The target is the UPF0319 protein Asuc_1002 from Actinobacillus succinogenes.

Target sequence: GMVTGSSNIDFLAVDGQKANRSLLKETRSFNINDTHTHQVVVRVSELIREGSDRTLFESDPIVVTFQGSTEDIRISAPRLTNEREANNFKANPKITVKTVSGAEIASKQDYLKQEGFLPGVNLEENLSNYNQSGATASVAGFATASMPATVGTVQNGKVKKGKVTVQGENAAEQMLQYWYQQADKETQERFLNWVKTQK

Starting minibinder sequence: NPPTMNFNLSGLRGKSPIVQLVGFDMAFRLLRVALRDREEAGDDDEILIIDVTIRVDEDDGPKVITTVVFKYANGRVDKFKRRQYL

Predicted structure:
């Protein structure tokens, strides 16, 4: 059946692979057609009220491992409206996995260790390492082969724990590669066509 | 008609490529969530202008601050913020 998330959930990865995303849209649904073990990585994002402004709260990525169903599945997180609720969720995250008929699906959940300052960069590497680790929500079958070396890691500003997986010879090239990778397929195609007309 | 996007990037002048990448990533994620919340709420007021500001603030340790402002055809203004410590 179809897996959907509540409005505050974005799917970052499905069964060990990075989910499709664009700069303005995230993956919000996908299909599973079996009852085998499945794994998602989700992020909870809320605009919380702070005076006259709204401030973005984003959780760290959360690995959720659950048994599939032929029924449609809904994955949800509680609504967060203020800093206290966001801090409480950050400290003790709870993601609910249910069939659309209301049956709760038992799941294993764990934060995905974030390396560096750019969340989402290195997601597949971090997830593969997590899945090889034997941690609570790990699934060894979703781990990939060892990741490429950190060639192209940006050295300006002395970023020591951040990994940027790019191969460019200079900062401009690295930034072009980064933004190209963040764009959706349609935008990538338009960009490539534009490049062909440049000299 | 898509809204006009304005970027004020003067606050990134002279910053390292990684800091600039952090700033742009933060800005687009903030924008994405703000637009998602509008769609989910059924908010169909027309946005004319989206202003994006990215800057580095050193008070209380270095951090990147992004601000996204929606300016609507009917005069409504929404302002959204995010910060990331470096």
């Amino acid at each position: 059946g179809m897996v959907t998330g509540s409005s505050n959930i974005d799917f970052l990865a499905v069964d060990g692979q990075k989910a499709n995303r664009s700069l303005l849209k995230e993956t919000r649904s996908f299909n599973i057609n079996d009852t085998h073990t499945h794994q998602v990585v989700v992020r909870v994002s809320e605009l919380i009220r702070e005076g006259s402004d709204r401030t973005l709260f984003e959780s760290d990525p959360i690995v959720v491992t659950f048994q599939g169903s032929t029924e449609d599945i809904r994955i949800s997180a509680p609504r967060l409206t203020n800093e206290r609720e966001a801090n409480n969720f950050k400290a003790n995250p709870k993601i609910t996995v249910k069939t659309v008929s209301g049956a709760e699906i038992a799941s294993k959940q764990d934060y995905l260790k974030q390396e560096g300052f750019l969340p989402g960069v290195n997601l597949e590497e971090n997830l593969s390492n997590y899945n090889q680790s034997g941690a609570t929500a790990s699934v060894a079958g979703f781990a990939t082969a060892s990741m490429p070396a950190t060639v192209g890691t940006v050295q300006n500003g002395k970023v020591k724990k951040g990994k940027v997986t790019v191969q460019g010879e200079n900062a401009a090239e690295q930034m072009l590669q980064y933004w190209y990778q963040q764009a959706d397929k349609e935008t990538q195609e338009r960009f490539l066509n534009w490049v062909k007309t440049q000299k | 008609n898509p809204p006009t996007m304005n970027f004020n990037l003067s606050g990134l002048r002279g910053k390292s490529p990684i800091v600039q990448l952090v700033g742009f990533d933060m800005a687009f994620r903030l924008l994405r969530v703000a637009l998602r919340d509008r769609e989910e709420a059924g908010d169909d007021d027309e946005i004319l202008i989206i202003d994006v500001t990215i800057r580095v603030d050193e008070d209380d340790g270095p951090k990147v601050i992004t601000t996204v402002v929606f300016k609507y055809a009917n005069g409504r203004v929404d302002k959204f913020k995010r910060r990331q410590y470096l």

Nothing here was measured; all structures and outcomes are computed predictions.

Mutations V22D and F24L fall in the binder's helix 1, where Val22 grazes target Phe117 and Leu118, and Phe24 rests on target Trp179. How does the pair look for binding? Mildly promising: predicted binding improves slightly. Asp22 settles against target Phe117 while Leu24 only skims Trp179, which does not readily explain the gain. This mutant becomes the working design, the base for further mutations until another replaces it.

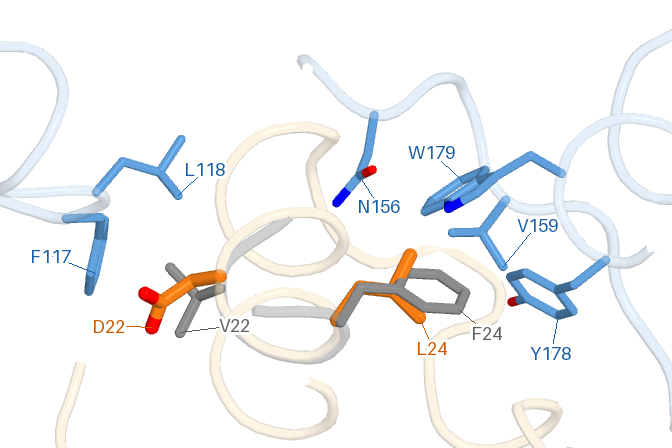
V22D and F24L near target Phe117, Leu118 and Trp179, with old side chains gray, new ones orange and target residues blue. Dashes in these pictures mark polar contacts in a single prediction; the text goes by what most predictions agree on, which may be fewer bonds.

On binder strand 4, Asp78 brushes target Arg54 and Lys81 forms a salt bridge with target Asp53. Does D78W with K81Y weaken or strengthen predicted binding? It weakens it. Trp78 lies against target Arg54, and Tyr81 loses the bridge but keeps its backbone hydrogen bonds to target Arg54 and Leu56. Bulky rings may suit this charged edge poorly.

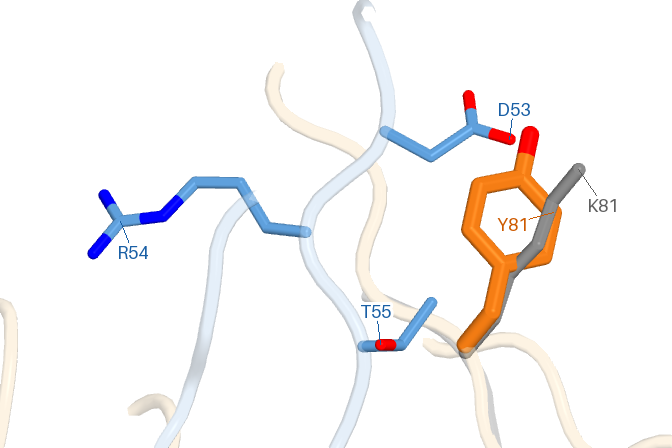
K81Y beside target Asp53, Arg54 and Thr55.

L24I changes the leucine skimming target Trp179, and K81I the lysine paired with target Asp53. Is this mutant a tighter or looser binder than the working design? Neither; predicted affinity is about the same. Ile24 meets target Met175 and Trp179, and Ile81 preserves the backbone pairing, suggesting that the lysine's charge is dispensable.

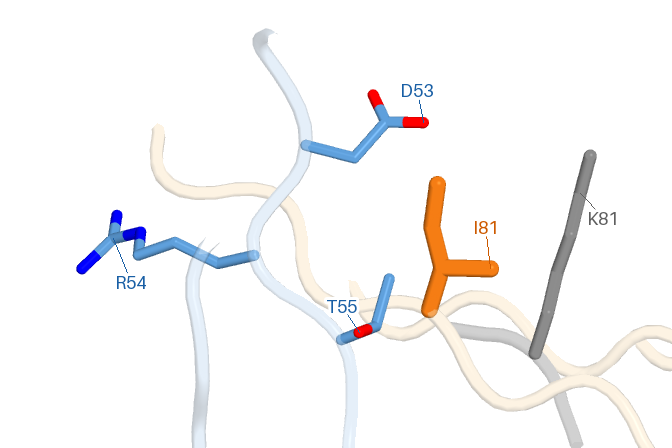
K81I beside target Asp53, Arg54 and Thr55.

In the binder's helix, Arg29 pairs with target Glu58, Arg32 with target Glu26, and Asp37 touches target Leu47; the terminal Leu86 meets target Phe117. How do R29K, R32Y, D37M and L86W look together? Poor; predicted binding deteriorates. The binder shifts, with Lys29 turning to target Asp10 and Tyr32 resting on target Leu23. Losing the arginines' salt bridges is a plausible cause, though no mutation is isolated.

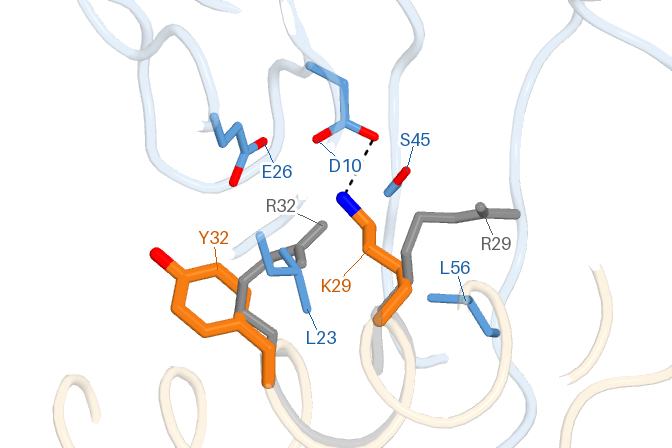
R29K and R32Y near target Asp10, Leu23 and Glu26.

Binder Met5, on strand 1, has no stable contact, while Phe28 touches target Leu23, Asp78 brushes target Arg54 and Arg82 pairs with target Glu58. Do M5I, F28L, D78T and R82Y weaken or strengthen binding? Neither; it is predicted to hold steady. In a shifted pose, Leu28 reaches target Leu23, Leu24 and Trp179, and Tyr82 hydrogen-bonds to target Glu58, perhaps compensating for the salt bridge.

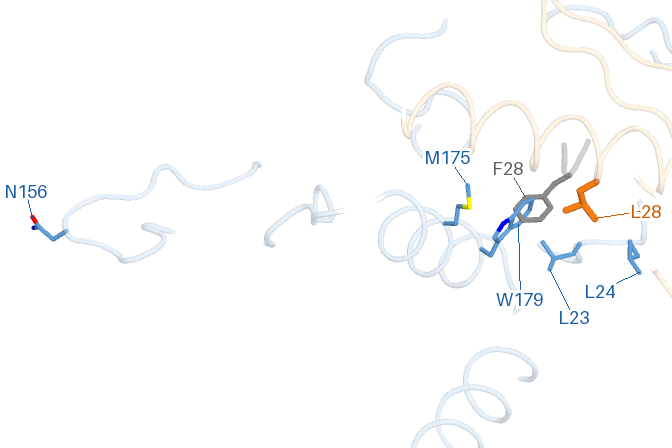
F28L among target Leu23, Leu24 and Trp179.

M5N and Q20L alter binder residues without lasting contacts, and D78Q one that brushes target Arg54. With them, R32Y removes the arginine holding target Glu26 and the Leu23 backbone. Is the mutant tighter or looser? Looser, by prediction. The binder moves, and Tyr32 offers target Glu26 a hydrogen bond without a complementary charge. Both mutants carrying R32Y fare worse, which casts suspicion on it.

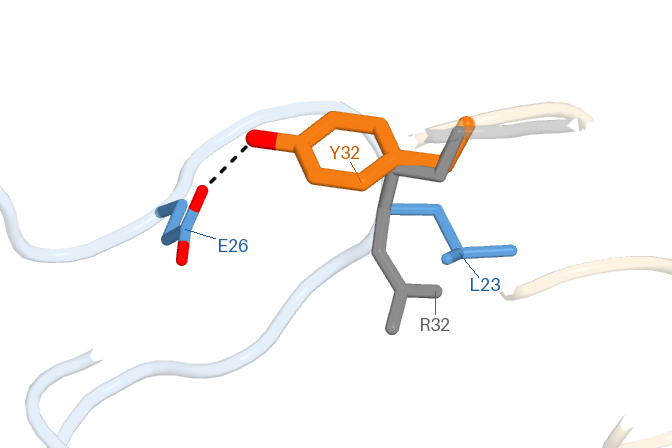
R32Y beside target Leu23 and Glu26.

Binder Pro2 sits in a loop without a steady partner, whereas helical Arg36 hydrogen-bonds to the backbone of target Ser7 and Ser45. How does P2K with R36A look? Poor; modelled binding declines. The pose changes, and Ala36 merely grazes target Arg28. A methyl group cannot replace the arginine's hydrogen bonds, which probably accounts for the loss.

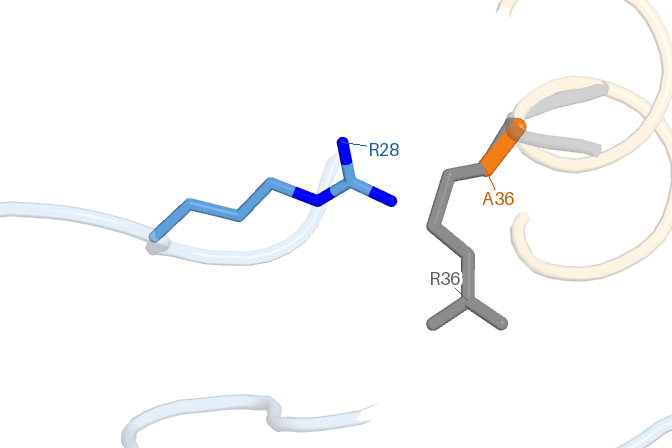
R36A near target Arg28.

M5I and R82Y now appear as a pair, replacing a methionine with no stable contact and the arginine on target Leu56 and Glu58. Do they weaken or strengthen predicted binding? Neither. Although the binder shifts, Tyr82 covers target Leu56 and hydrogen-bonds to Glu58, so position 82 seems not to need a charge.

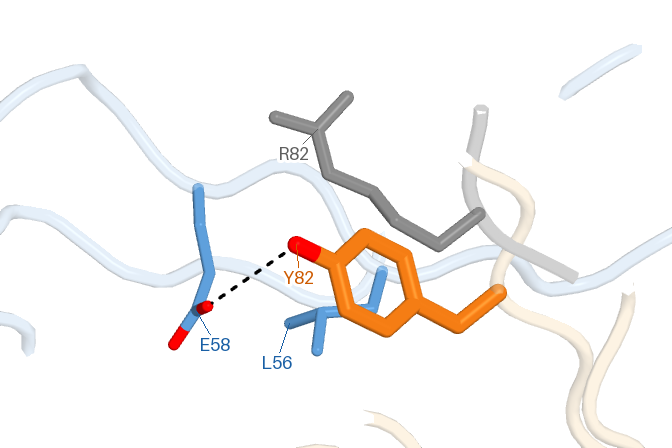
R82Y beside target Leu56 and Glu58.

Binder Thr4 has no regular partner, and Leu21 leans on target Leu118. Is the T4V and L21Y mutant tighter or looser? Neither; computed affinity roughly matches the working design. Val4 finds target Gln167, and Tyr21 spreads across target Leu118, Val121 and Val154. Losses elsewhere, including Arg36's hydrogen bond to target Ser7, may offset these additions.

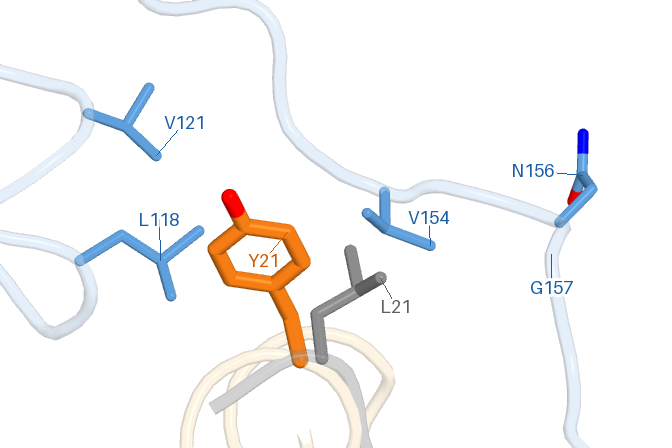
L21Y among target Leu118, Val121 and Val154.

Binder Val33 nestles against target Leu47 and Leu56, while the Lys81 backbone pairs with target Arg54 and Leu56. How does V33L with K81P look? Very poor; predicted binding falls sharply, and no reliable pose emerges. Proline lacks the amide hydrogen used in strand pairing and is the likelier culprit, though the larger leucine may also crowd its site.

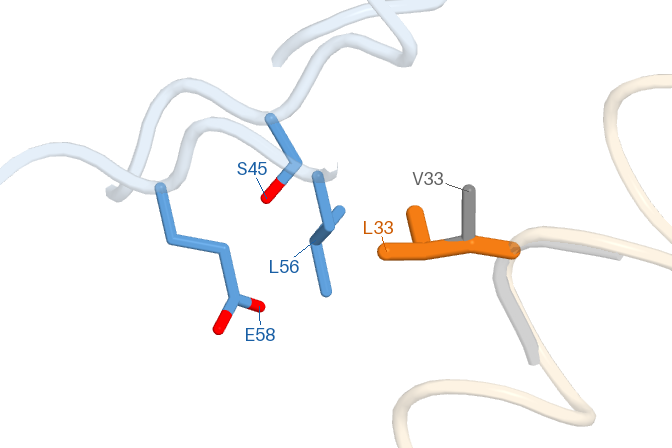
V33L near target Ser45, Leu56 and Glu58.

S10N changes a binder loop residue with no lasting contact, and F28N the ring resting on target Leu23. Do they weaken or strengthen binding? Neither, in the prediction. Asn28 still meets target Leu23 in an altered pose, so an aromatic ring appears optional here.

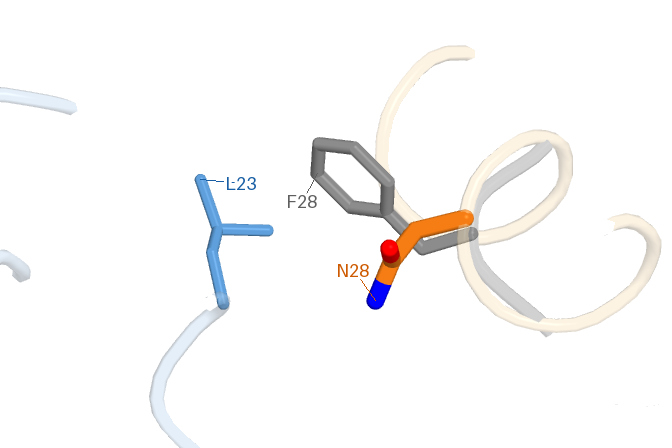
F28N beside target Leu23.

Neither binder Phe7, on strand 1, nor Leu9, in the following loop, consistently touches the target. Is the F7W and L9H mutant tighter or looser? Expected affinity is about unchanged. The pose moves, but neither new side chain engages the target, which probably explains the tolerance.

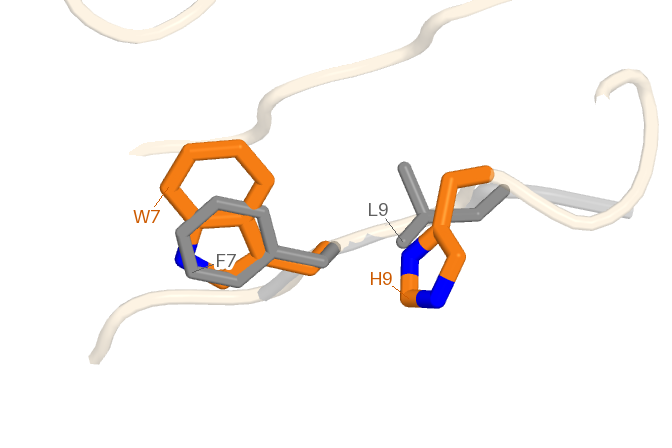
F7W and L9H, with no target residue close enough to draw.

Binder Asp37 touches target Leu47 but lies near the like-charged Glu46, and binder Lys79 brushes target Arg54. How does D37R with K79R look? Promising: predicted binding improves, and this becomes the working design. In the adjusted pose, Arg37 forms a salt bridge with target Glu46 and a hydrogen bond to the Ser45 backbone, despite the nearby target Arg79. The binder's own Arg79 bridges to target Asp53 and pairs backbones with Arg54. Turning repulsion into attraction and extending the strand pairing could both contribute.

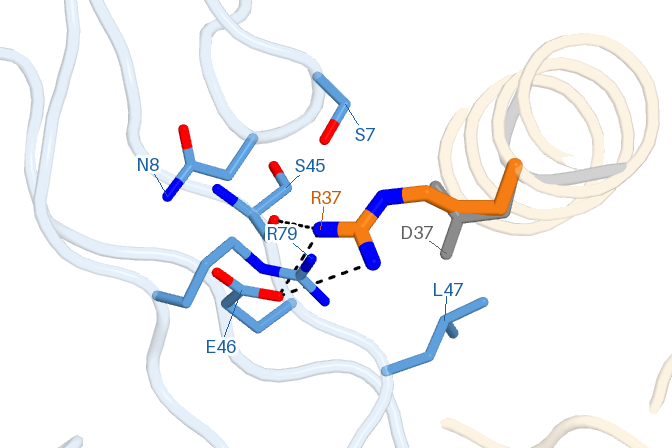
D37R near target Ser45, Glu46, Leu47 and Arg79.

Along the binder's helix, Ile18 touches target Phe117 and Thr153, Val19 grazes target Phe117, Phe28 covers target Leu23 and Leu24, and Glu40 meets target Ser7. Do I18M, V19M, F28Q and E40T weaken or strengthen predicted binding? They weaken it slightly. Met18 reaches target Phe117 and Leu118 as the binder shifts, but the other new residues make little contact. Thinner packing may be responsible, although position 28 tolerates the similarly polar asparagine.

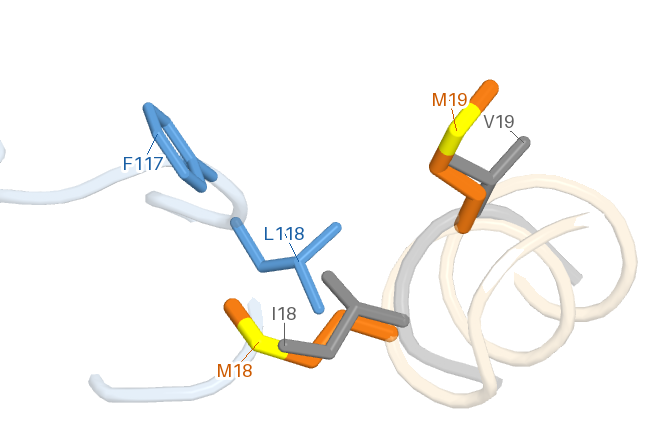
I18M and V19M near target Phe117 and Leu118.

Binder Asp22 now lies on target Leu118, and binder Leu24 skims target Met175 and Trp179. Is the D22V and L24I mutant tighter or looser? Neither; modelled affinity stays level. Val22 keeps the same partner and Ile24 sits more fully on the target helix, apparently too small a change to matter.

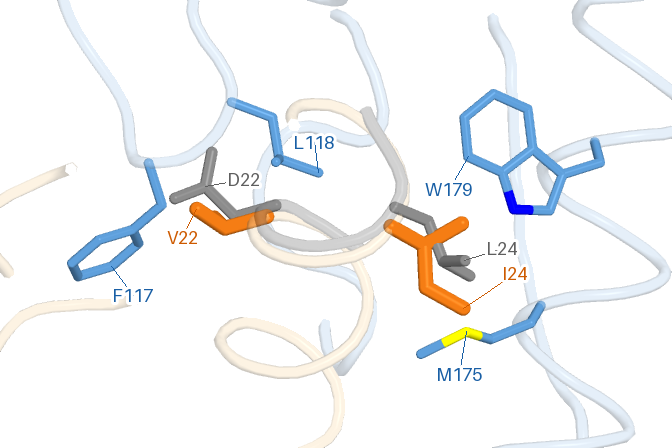
D22V and L24I near target Leu118, Met175 and Trp179.

Binder Asp25 lightly touches target Trp179, and Leu30 rests against target Leu56. How does D25L with L30E look? Very poor; predicted binding drops steeply, leaving no trustworthy pose. Pressing a carboxylate against a hydrophobic leucine is probably costly, but D25L may share the blame.

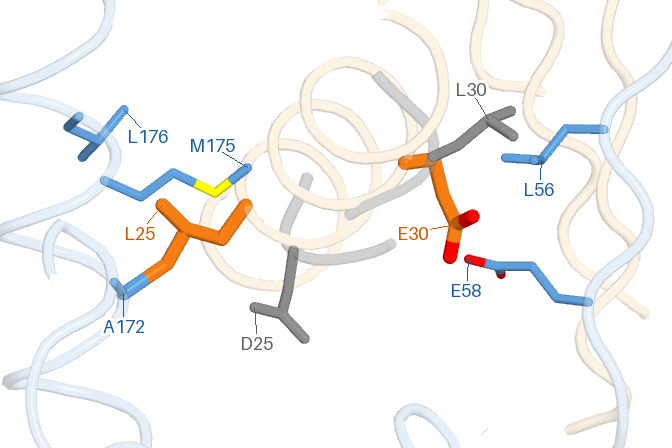
D25L and L30E near target Leu56, Glu58 and Met175.

Binder Gln20 and Leu21 both touch target Met175, Val33 meets target Leu47 and Leu56, and Arg36 bridges to target Asp10 and Glu26. Do Q20M, L21M, V33L and R36W weaken or strengthen binding? They are predicted to weaken it. The methionines stay on the target helix in a shifted pose, but Leu33 leaves target Leu56, and Trp36 lies on target Ser7 and Arg28 without salt bridges. As with R36A, losing the arginine's polar bonds is a likely cause.

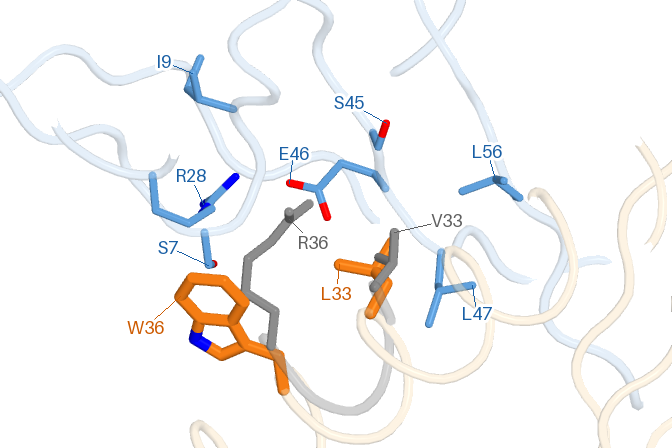
V33L and R36W near target Ser7, Arg28, Leu47 and Leu56.

Binder Ile18 touches target Phe117 and Thr153, binder Leu24 skims target Met175 and Trp179, and Lys81 and Arg82 pair with target Asp53 and Glu58, respectively. Is a mutant with I18E, L24I, K81I and R82A tighter or looser? Tighter, by prediction, and it becomes the working design. Glu18 has no stable contact, Ile24 fits against the target helix, Ile81 retains the backbone pairing and Ala82 still touches target Leu56. These contacts do not clearly explain the gain, since salt bridges vanish and L24I with K81I makes little difference in an earlier mutant.

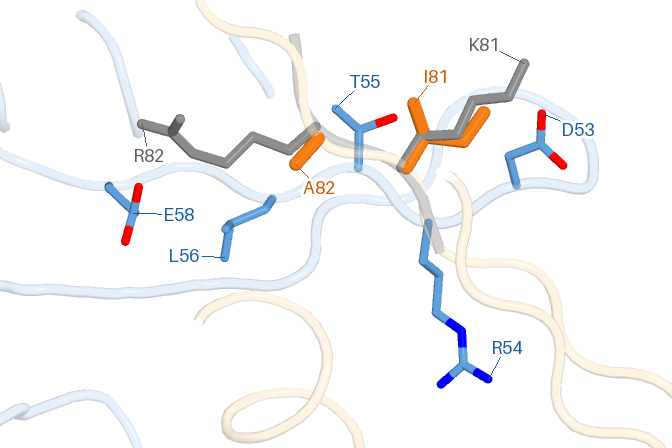
K81I and R82A along target Asp53, Arg54, Leu56 and Glu58.

Binder Arg37 holds target Glu46 and the Ser45 backbone, and Ile81 leans on target Asp53. How does R37D with I81T look? Poor; computed binding deteriorates. The binder moves, Asp37 retains only target Leu47, and Thr81 keeps only its backbone pairing. This supports a role for positive charge at 37, without isolating it.

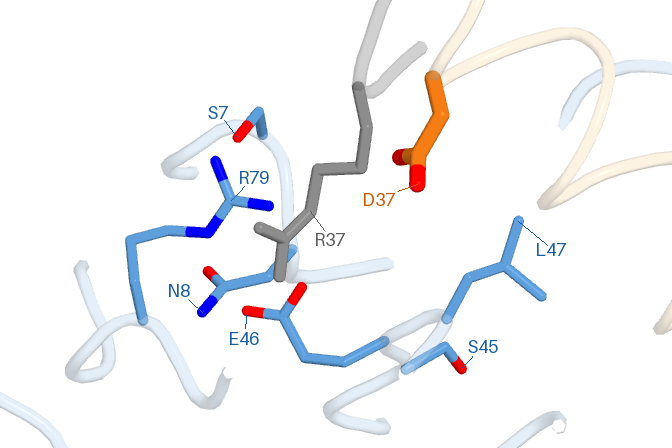
R37D near target Ser45, Glu46 and Leu47.

The best design overall carries I18E, V22D, F24I, D37R, K79R, K81I and R82A, and is predicted to bind far better than the start.

Its sequence: NPPTMNFNLSGLRGKSPEVQLDGIDMAFRLLRVALRRREEAGDDDEILIIDVTIRVDEDDGPKVITTVVFKYANGRVDRFIARQYL

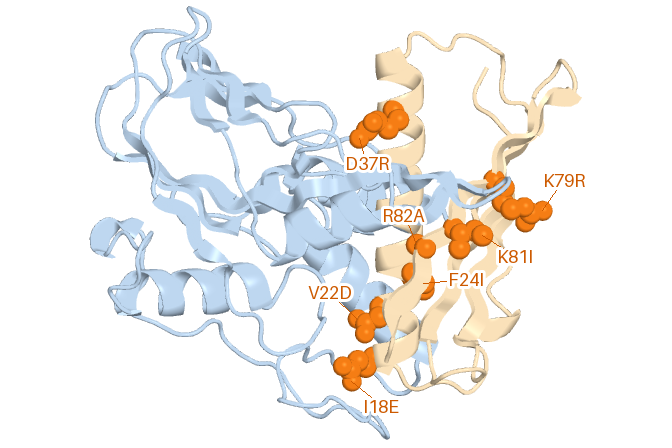
The final complex, with the target pale blue, the binder pale orange and side chains that differ from the start as orange spheres.

The predictions favor a binder that engages this target with a helix and a paired strand. On the helix, they favor arginines at 32, 36 and 37, which hydrogen-bond to the target backbone and, between them, complement target Asp10, Glu26 and Glu46. Hydrophobic Leu30 and Val33 cover the patch formed by target Leu47 and Leu56, with Arg29 reaching target Glu58 alongside. Binder Leu21 and Ile24 supply nonpolar packing for target Met175, Tyr178 and Trp179.

On the strand, the predictions favor backbone pairing from binder positions 79 and 81 to target Arg54 and Leu56, with an arginine at 79 facing target Asp53. Positions 81 and 82 need no charge, and position 28 accepts varied side chains. Because the mutations come in groups, individual warnings remain inferences, but the predictions argue against proline at 81, acidic residues at 30 or 37, and giving up the arginines at 32 and 36.